The target is a bacterial metal-dependent transcriptional regulator.

Target sequence: MTPKREDYLKLIFELGGDEVKVNNKQIVSGLDVSAASVSEMISKLVKEDLVEHSPYQGVQLTEKGLKKASTLIRKHRIWEVFLVEHLNYTWND

Starting nanobody, numbered sequentially along the chain: EVQLVESGGGVVQPGGSLRLSCVASRITVSYNNMAWYRQTPGNQRDWLATILTSGRILYADSVKGRFTVSRDNAKNTVYLQMNSLRPEDTALYYCRDMDYLYWGQGTLVTVSS

The two are predicted to dock like this:
């Protein structure tokens, strides 16, 4: 399945992208996609004001990007906790 | 309120090893992405590693192969094992909760002859 905008934002954040710049190679490795695909998605994220791009240094989340990434992380966390607790109750009961 | 307390910093010779600890309260480390950062005076903070709730660990290239992150859920603690230390690893090391953006106060590591 092809990674979505949301997958890119989450990974950039997980790599510390609100505090530091994340280079394209880190994204290529983290999502296992081509460099061309990464460059194309970064262009979209820049147009949406979700990241800032610095040539040769990489991308960093904007304030808007950070809010979106942190919201996505917290929504995903709610599902993970629910599944773990449900499986534990079901399995152990 | 969430607290993250780093410890284990100190003075070590080049080539040495050190293990840092980050003890969390009021959050559960296995339910949060947790990360290690470092900073030298006058410089931007460096990201070192993130341990995801799944157990997957992401490392910065500068420390890959030398630093290892682990988690002890029973002690609610995240560790940073630092091997083959170099003078450029001298910094204040911070633990961070990546879900809610809490920072620890830091523990100082000095690598010098």

All structures and binding outcomes here come from computational prediction, and none has been measured experimentally.

## Mutant 1

Problem: In the starting binder, L58 packs against target E14 and L15, D99 forms a salt bridge with target R77, and L101 rests on target F13. What does L58G+D99E+L101F do?

Solution: It scores below the start, which remains the template, meaning the best design so far. No reliable pose emerges, so the cause is unclear.

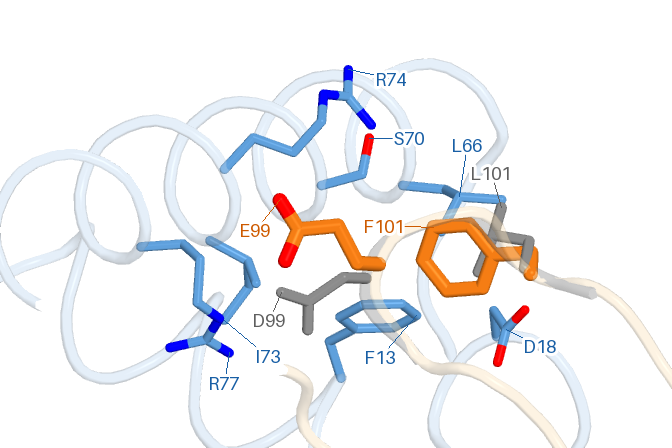
D99E and L101F, overlaid on the earlier pose near target F13 and R77, with old side chains gray, new ones orange and target residues blue. These views use one predicted model apiece and draw its polar contacts as dashes; the text follows the consensus of the predictions, so the two can differ.

## Mutant 2

Problem: Binder Y31, N33 and T53 all hydrogen-bond to target R77, Y31 through backbone. Y31 also touches target V81, and T53 bonds to target E80. How does Y31L+N33D+T53I fare?

Solution: It underperforms in silico, and its placement is uncertain. Changing three partners of R77 together may disrupt too much.

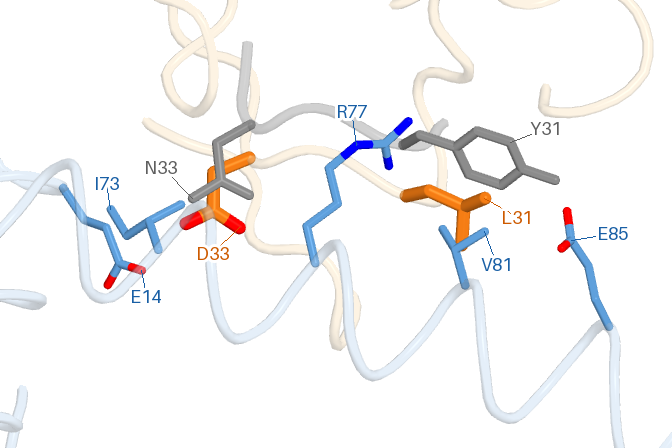
Y31L and N33D near target R77 and V81.

## Mutant 3

Problem: Binder L52 packs against target E14, R56 grazes target G30, and D99 pairs with target R77. What follows from L52Y+R56L+D99Y?

Solution: The combination is predicted to be deleterious. Without a dependable pose, no single mutation can be blamed.

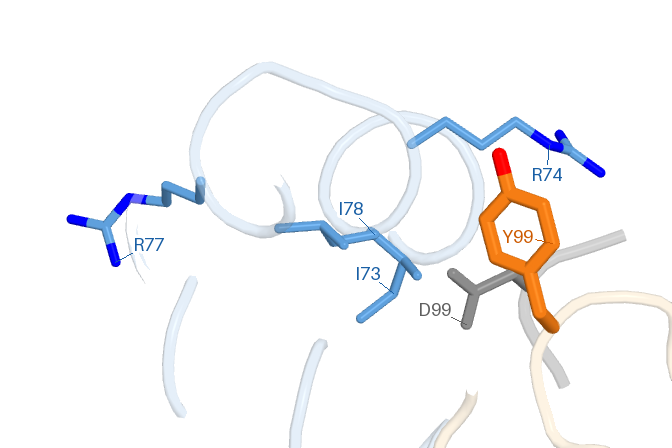
D99Y near target R74 and R77.

## Mutant 4

Problem: Binder N32 brushes target R77, T53 hydrogen-bonds to target R77 and E80, and Y100 lies against target R74. What is the effect of N32F+T53V+Y100F?

Solution: It is predicted to be neutral and is not kept. F32 packs against R77 and V53 against E80, while F100 finds no steady partner. Binder R96 gains a salt bridge to target E19, so gains may offset losses.

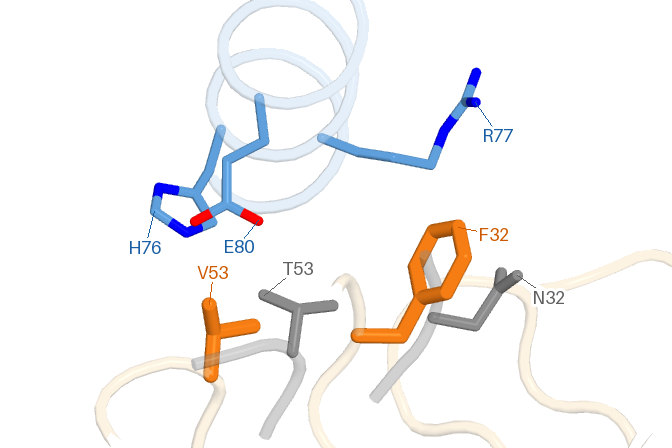
T53V and N32F near target R77 and E80.

## Mutant 5

Problem: D99V alone removes the CDR3 charge that pairs with target R77. How does the complex respond?

Solution: The change is predicted to be harmless, and the template stays. V99 packs against R77, and binder N32 replaces N33 as a hydrogen-bond partner of that arginine. Arginine has a nonpolar stem, and packing there apparently can substitute for the salt bridge.

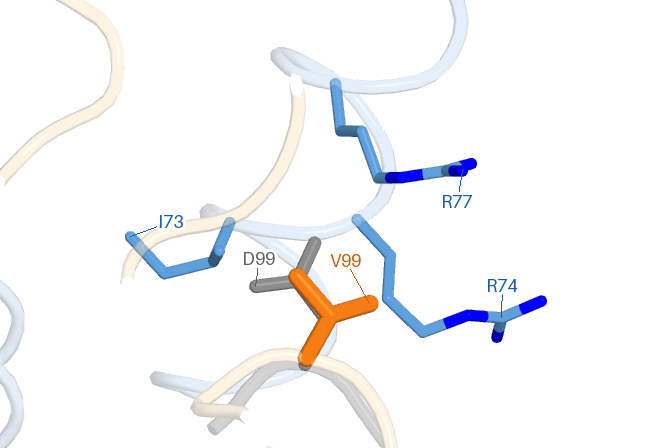
D99V near target I73, R74 and R77.

## Mutant 6

Problem: R96, in the binder's CDR3, forms a salt bridge with D18 in a target loop. What does R96F do?

Solution: It is predicted to destabilize the complex, and no convincing pose remains. Phenylalanine cannot pair with an acid, suggesting that this loop favors a positive partner.

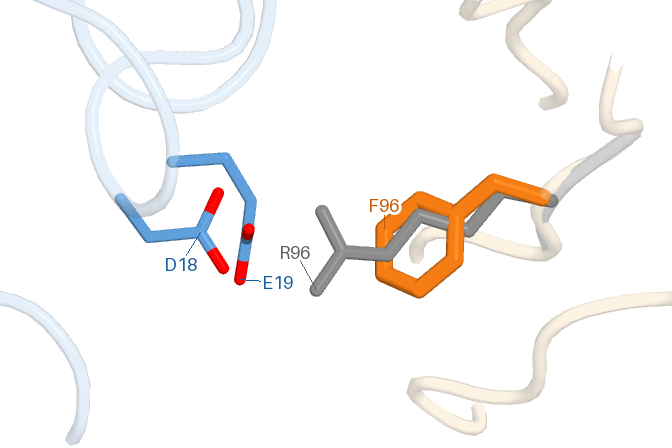
R96F, overlaid on the earlier pose near target D18 and E19.

## Mutant 7

Problem: Binder T53 bonds to target R77 and E80, L58 covers target E14 and L15, and R96 pairs with target D18. How does T53I+L58I+R96G compare?

Solution: It scores below the template and cannot be placed reliably. Losing R96 again is a plausible cause, though the other mutations may contribute.

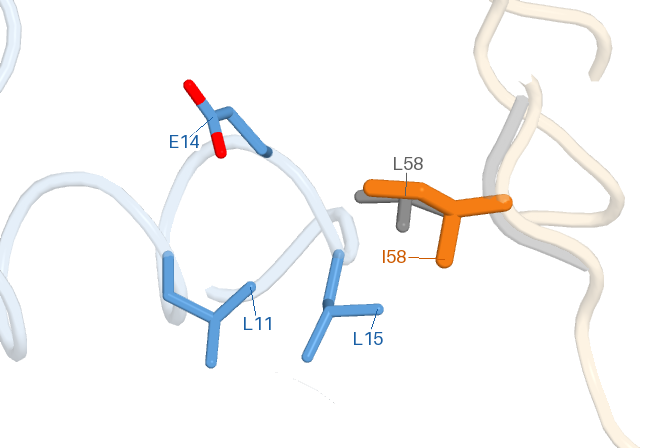
L58I, overlaid on the earlier pose near target L11, E14 and L15.

## Mutant 8

Problem: Binder S30 has no steady partner, R56 skims target G30, and D99 pairs with target R77. What comes of S30R+R56K+D99V?

Solution: It outperforms the start in silico and becomes the template. R30 forms a salt bridge with target E80, while K56 makes no lasting contact. V99 packs against R77 and makes a backbone hydrogen bond with target R74. Since D99V alone is neutral, the gain probably needs at least one of the other mutations, perhaps R30 with its new charge pair.

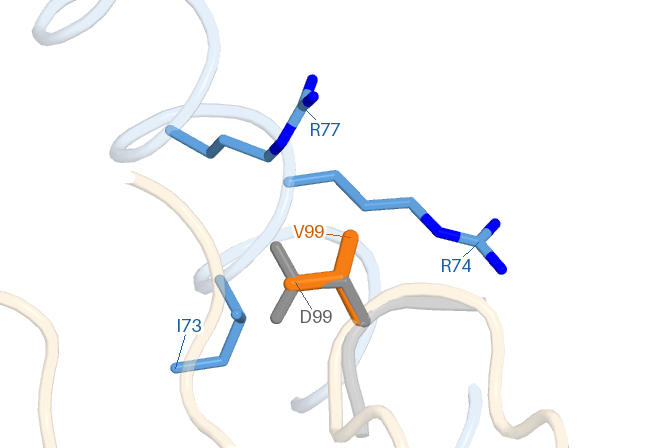
D99V near target I73, R74 and R77.

## Mutant 9

Problem: Binder L52 touches target E14, T53 bonds to target E80, and V99 meets target R74 and R77. What does L52K+T53Y+V99D do?

Solution: It is predicted to be harmful. K52 pairs with E14, D99 pairs with R77, and Y53 hydrogen-bonds to E80 and the R77 backbone. However, binder Y31 and N32 lose packing contacts, which the added salt bridges may fail to repay.

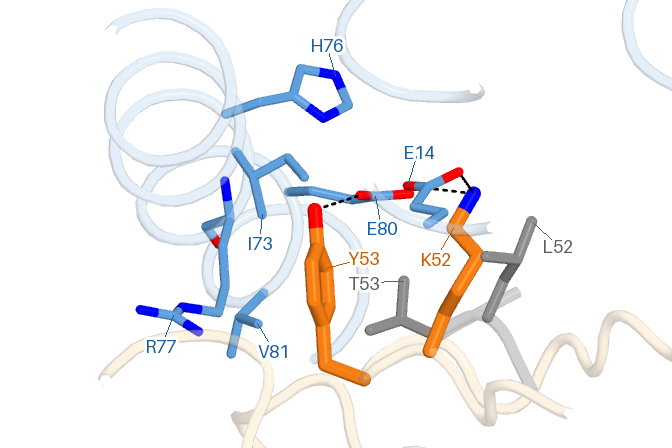
T53Y and L52K near target E14, R77 and E80.

## Mutant 10

Problem: Binder Y100 now only grazes target R74 and R77. What is the effect of Y100D?

Solution: The mutation is predicted to be beneficial and enters the template. D100 forms salt bridges with both arginines, and binder V99 gains packing against target I73. An acid likely suits this positive patch better than a loosely held ring.

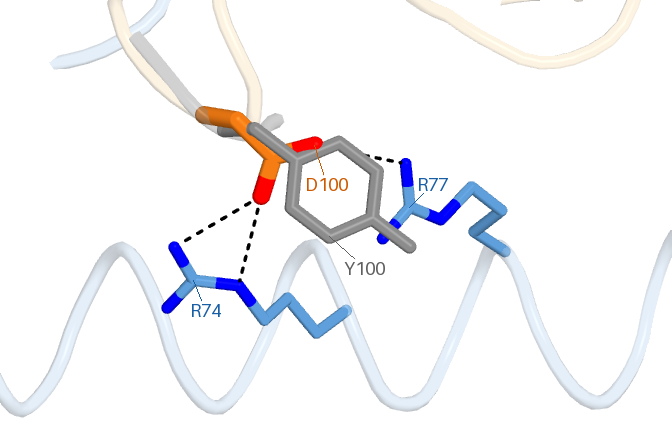
Y100D near target R74 and R77.

## Mutant 11

Problem: T50, in the binder's CDR2, touches target E14 and hydrogen-bonds to its backbone. How does T50I fare?

Solution: It underperforms the template in silico. I50 still packs against E14 but has no hydroxyl for the hydrogen bond, which is the likely cost. Binder R96 also loses a salt bridge to target E19.

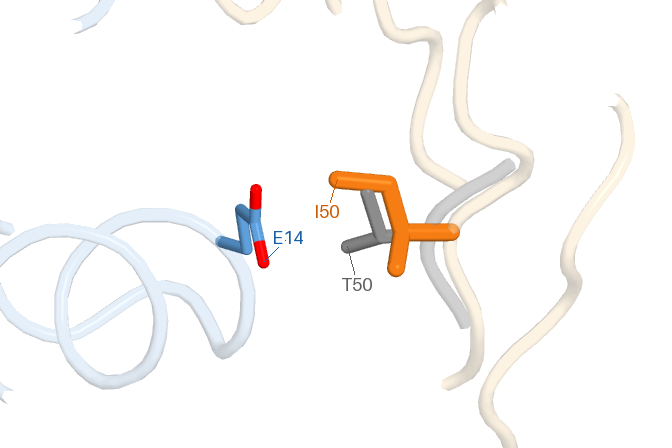
T50I near target E14.

## Mutant 12

Problem: Binder L52 contacts target E14, V99 meets target I73, R74 and R77, and L101 packs against target F13 and L66. What follows from L52R+V99L+L101S?

Solution: The mutant scores below the template. R52 gains a salt bridge to E14, but L99 loses the backbone bond to R74, and S101 leaves F13 and L66. Binder D100 also parts from R77. These losses probably outweigh the new charge pair.

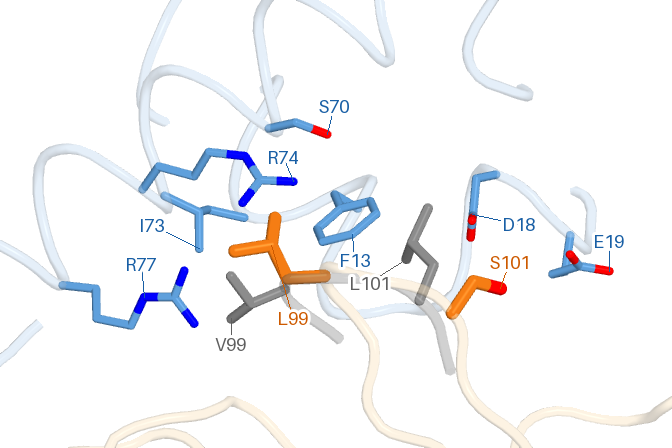
V99L and L101S near target F13, I73 and R74.

## Mutant 13

Problem: Binder L58 rests on target L15, V99 packs against target I73 and R77, and D100 pairs with target R74 and R77. What does L58W+V99A+D100T do?

Solution: It is predicted to be strongly deleterious. W58 spreads across target L11, L15 and G30 and bonds to target E14, but A99 and T100 all but lose contact. Releasing the arginine-bearing helix may be the main cost.

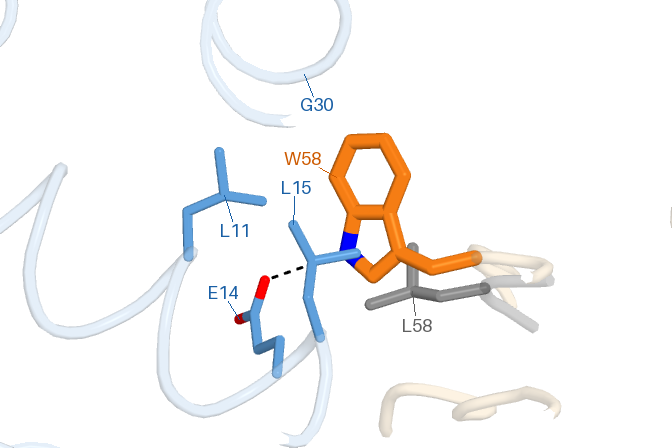
L58W near target L11, E14, L15 and G30.

## Mutant 14

Problem: Binder T28 has no steady partner, N33 grazes target E14 and I73, and D100 pairs with target R74 and R77. How does T28I+N33G+D100Y compare?

Solution: It is predicted to stabilize the complex and becomes the template. The pose shifts, with I28 packing against target V84 and G33 barely reaching E14. Y100 packs against target R74 and V81 and bonds to the R77 backbone, while binder T53 moves from target E80 to E14. Tyrosine scores below aspartate in mutant 10's setting, so its fit here probably depends on the accompanying mutations and new pose.

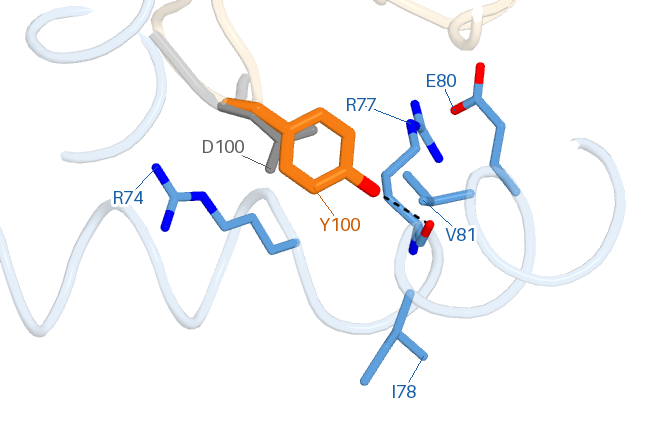
D100Y near target R74, R77 and V81, with the old binder overlaid on the new pose.

## Mutant 15

Problem: Binder L101 packs against target F13. What is the effect of L101F alone?

Solution: It scores far below the template. F101 touches target F13 and D18, but binder W47 leaves target L15, and T50 loses its bond to the target E14 backbone. The larger ring may push the binder out of position.

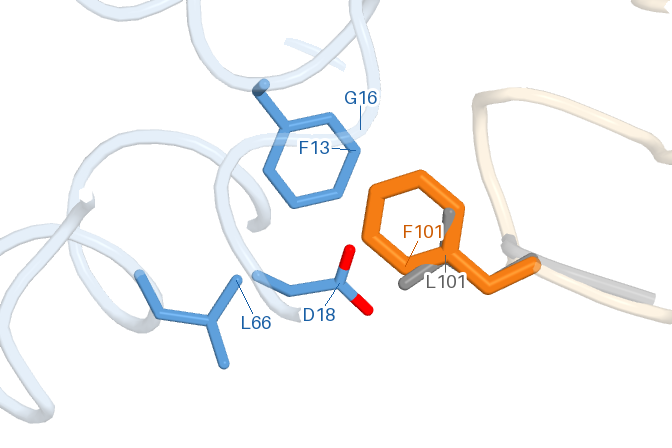
L101F near target F13 and D18, with the old binder overlaid on the new pose.

## Mutant 16

Problem: Binder Y31 makes a backbone hydrogen bond with target R77, G33 skims target E14, and R96 pairs with target D18. What comes of Y31I+G33P+R96T?

Solution: It is predicted to be very harmful. I31 packs against target E80 and P33 against E14, but T96 has no steady partner. The hydrogen bonds of binder T50 and V99 also vanish. The result fits a need for R96, although rigid proline could also disturb CDR1.

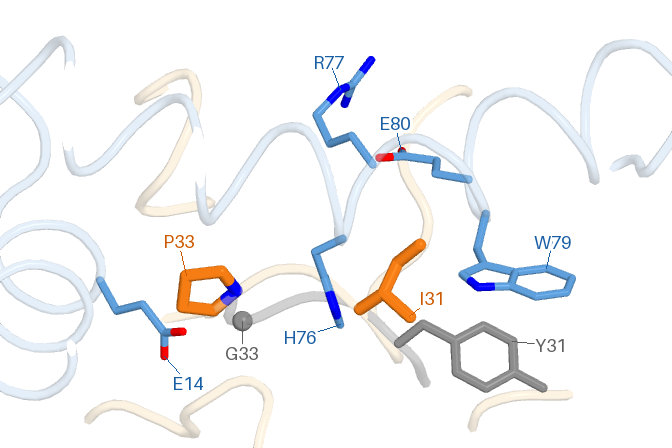
Y31I and G33P near target E14, R77 and E80.

## Mutant 17

Problem: Binder T50 bonds to the target E14 backbone, Y100 meets target R74, R77 and V81, and L101 touches target F13. What does T50H+Y100R+L101S do?

Solution: It underperforms by a wide margin in silico, with no trustworthy pose. Three anchors change together, and R100 may be repelled by the target's arginines.

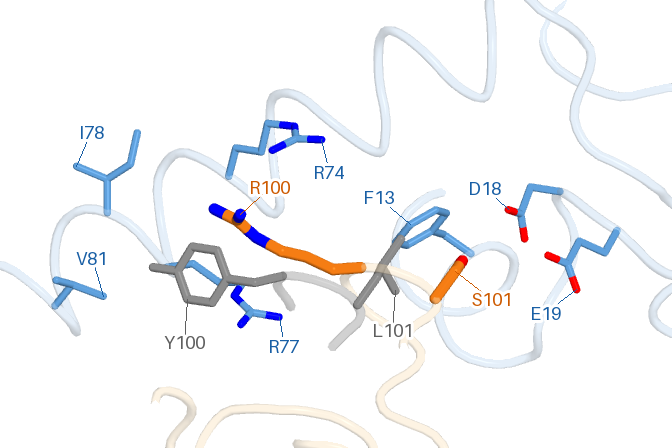
Y100R and L101S near target F13, R74 and R77.

## The resulting design

Mutant 14 is the best overall, scoring far above the start with a confidently predicted interface. It carries T28I+S30R+N33G+R56K+D99V, with Y100 restored.

Final sequence: EVQLVESGGGVVQPGGSLRLSCVASRIIVRYNGMAWYRQTPGNQRDWLATILTSGKILYADSVKGRFTVSRDNAKNTVYLQMNSLRPEDTALYYCRDMVYLYWGQGTLVTVSS

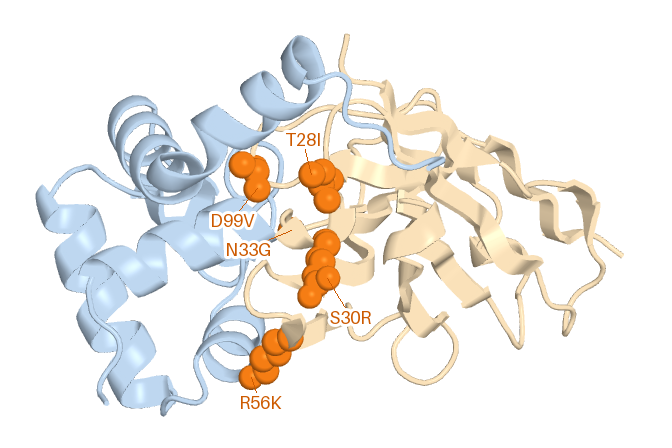
The final complex, with the target pale blue, the binder pale orange and side chains that differ from the start as orange spheres.

## What the predictions favor

Along the target helix from I73 to V84, the predictions favor packing supported by backbone hydrogen bonds, supplied by binder I28, Y31, V99 and Y100. Position 100 depends on the setting: aspartate suits the arginines in the earlier pose, and tyrosine fits the shifted one.

Around target F13, E14 and L15, they favor small hydroxyl side chains at binder positions 50 and 53, leucines at 52, 58 and 101, and framework W47. Binder R96 supplies a positive charge for target D18. At the edge, binder K56 pairs with target D32 and binder D61 with target K25, though neither pair is tested alone.

The clearest things to avoid, each deleterious by itself in the predictions, are replacing binder R96 or L101 with phenylalanine and trading the T50 hydroxyl for a nonpolar group. Both mutants with a positive charge at binder position 52 also score lower despite a new salt bridge, so added contacts are best judged alongside those lost elsewhere.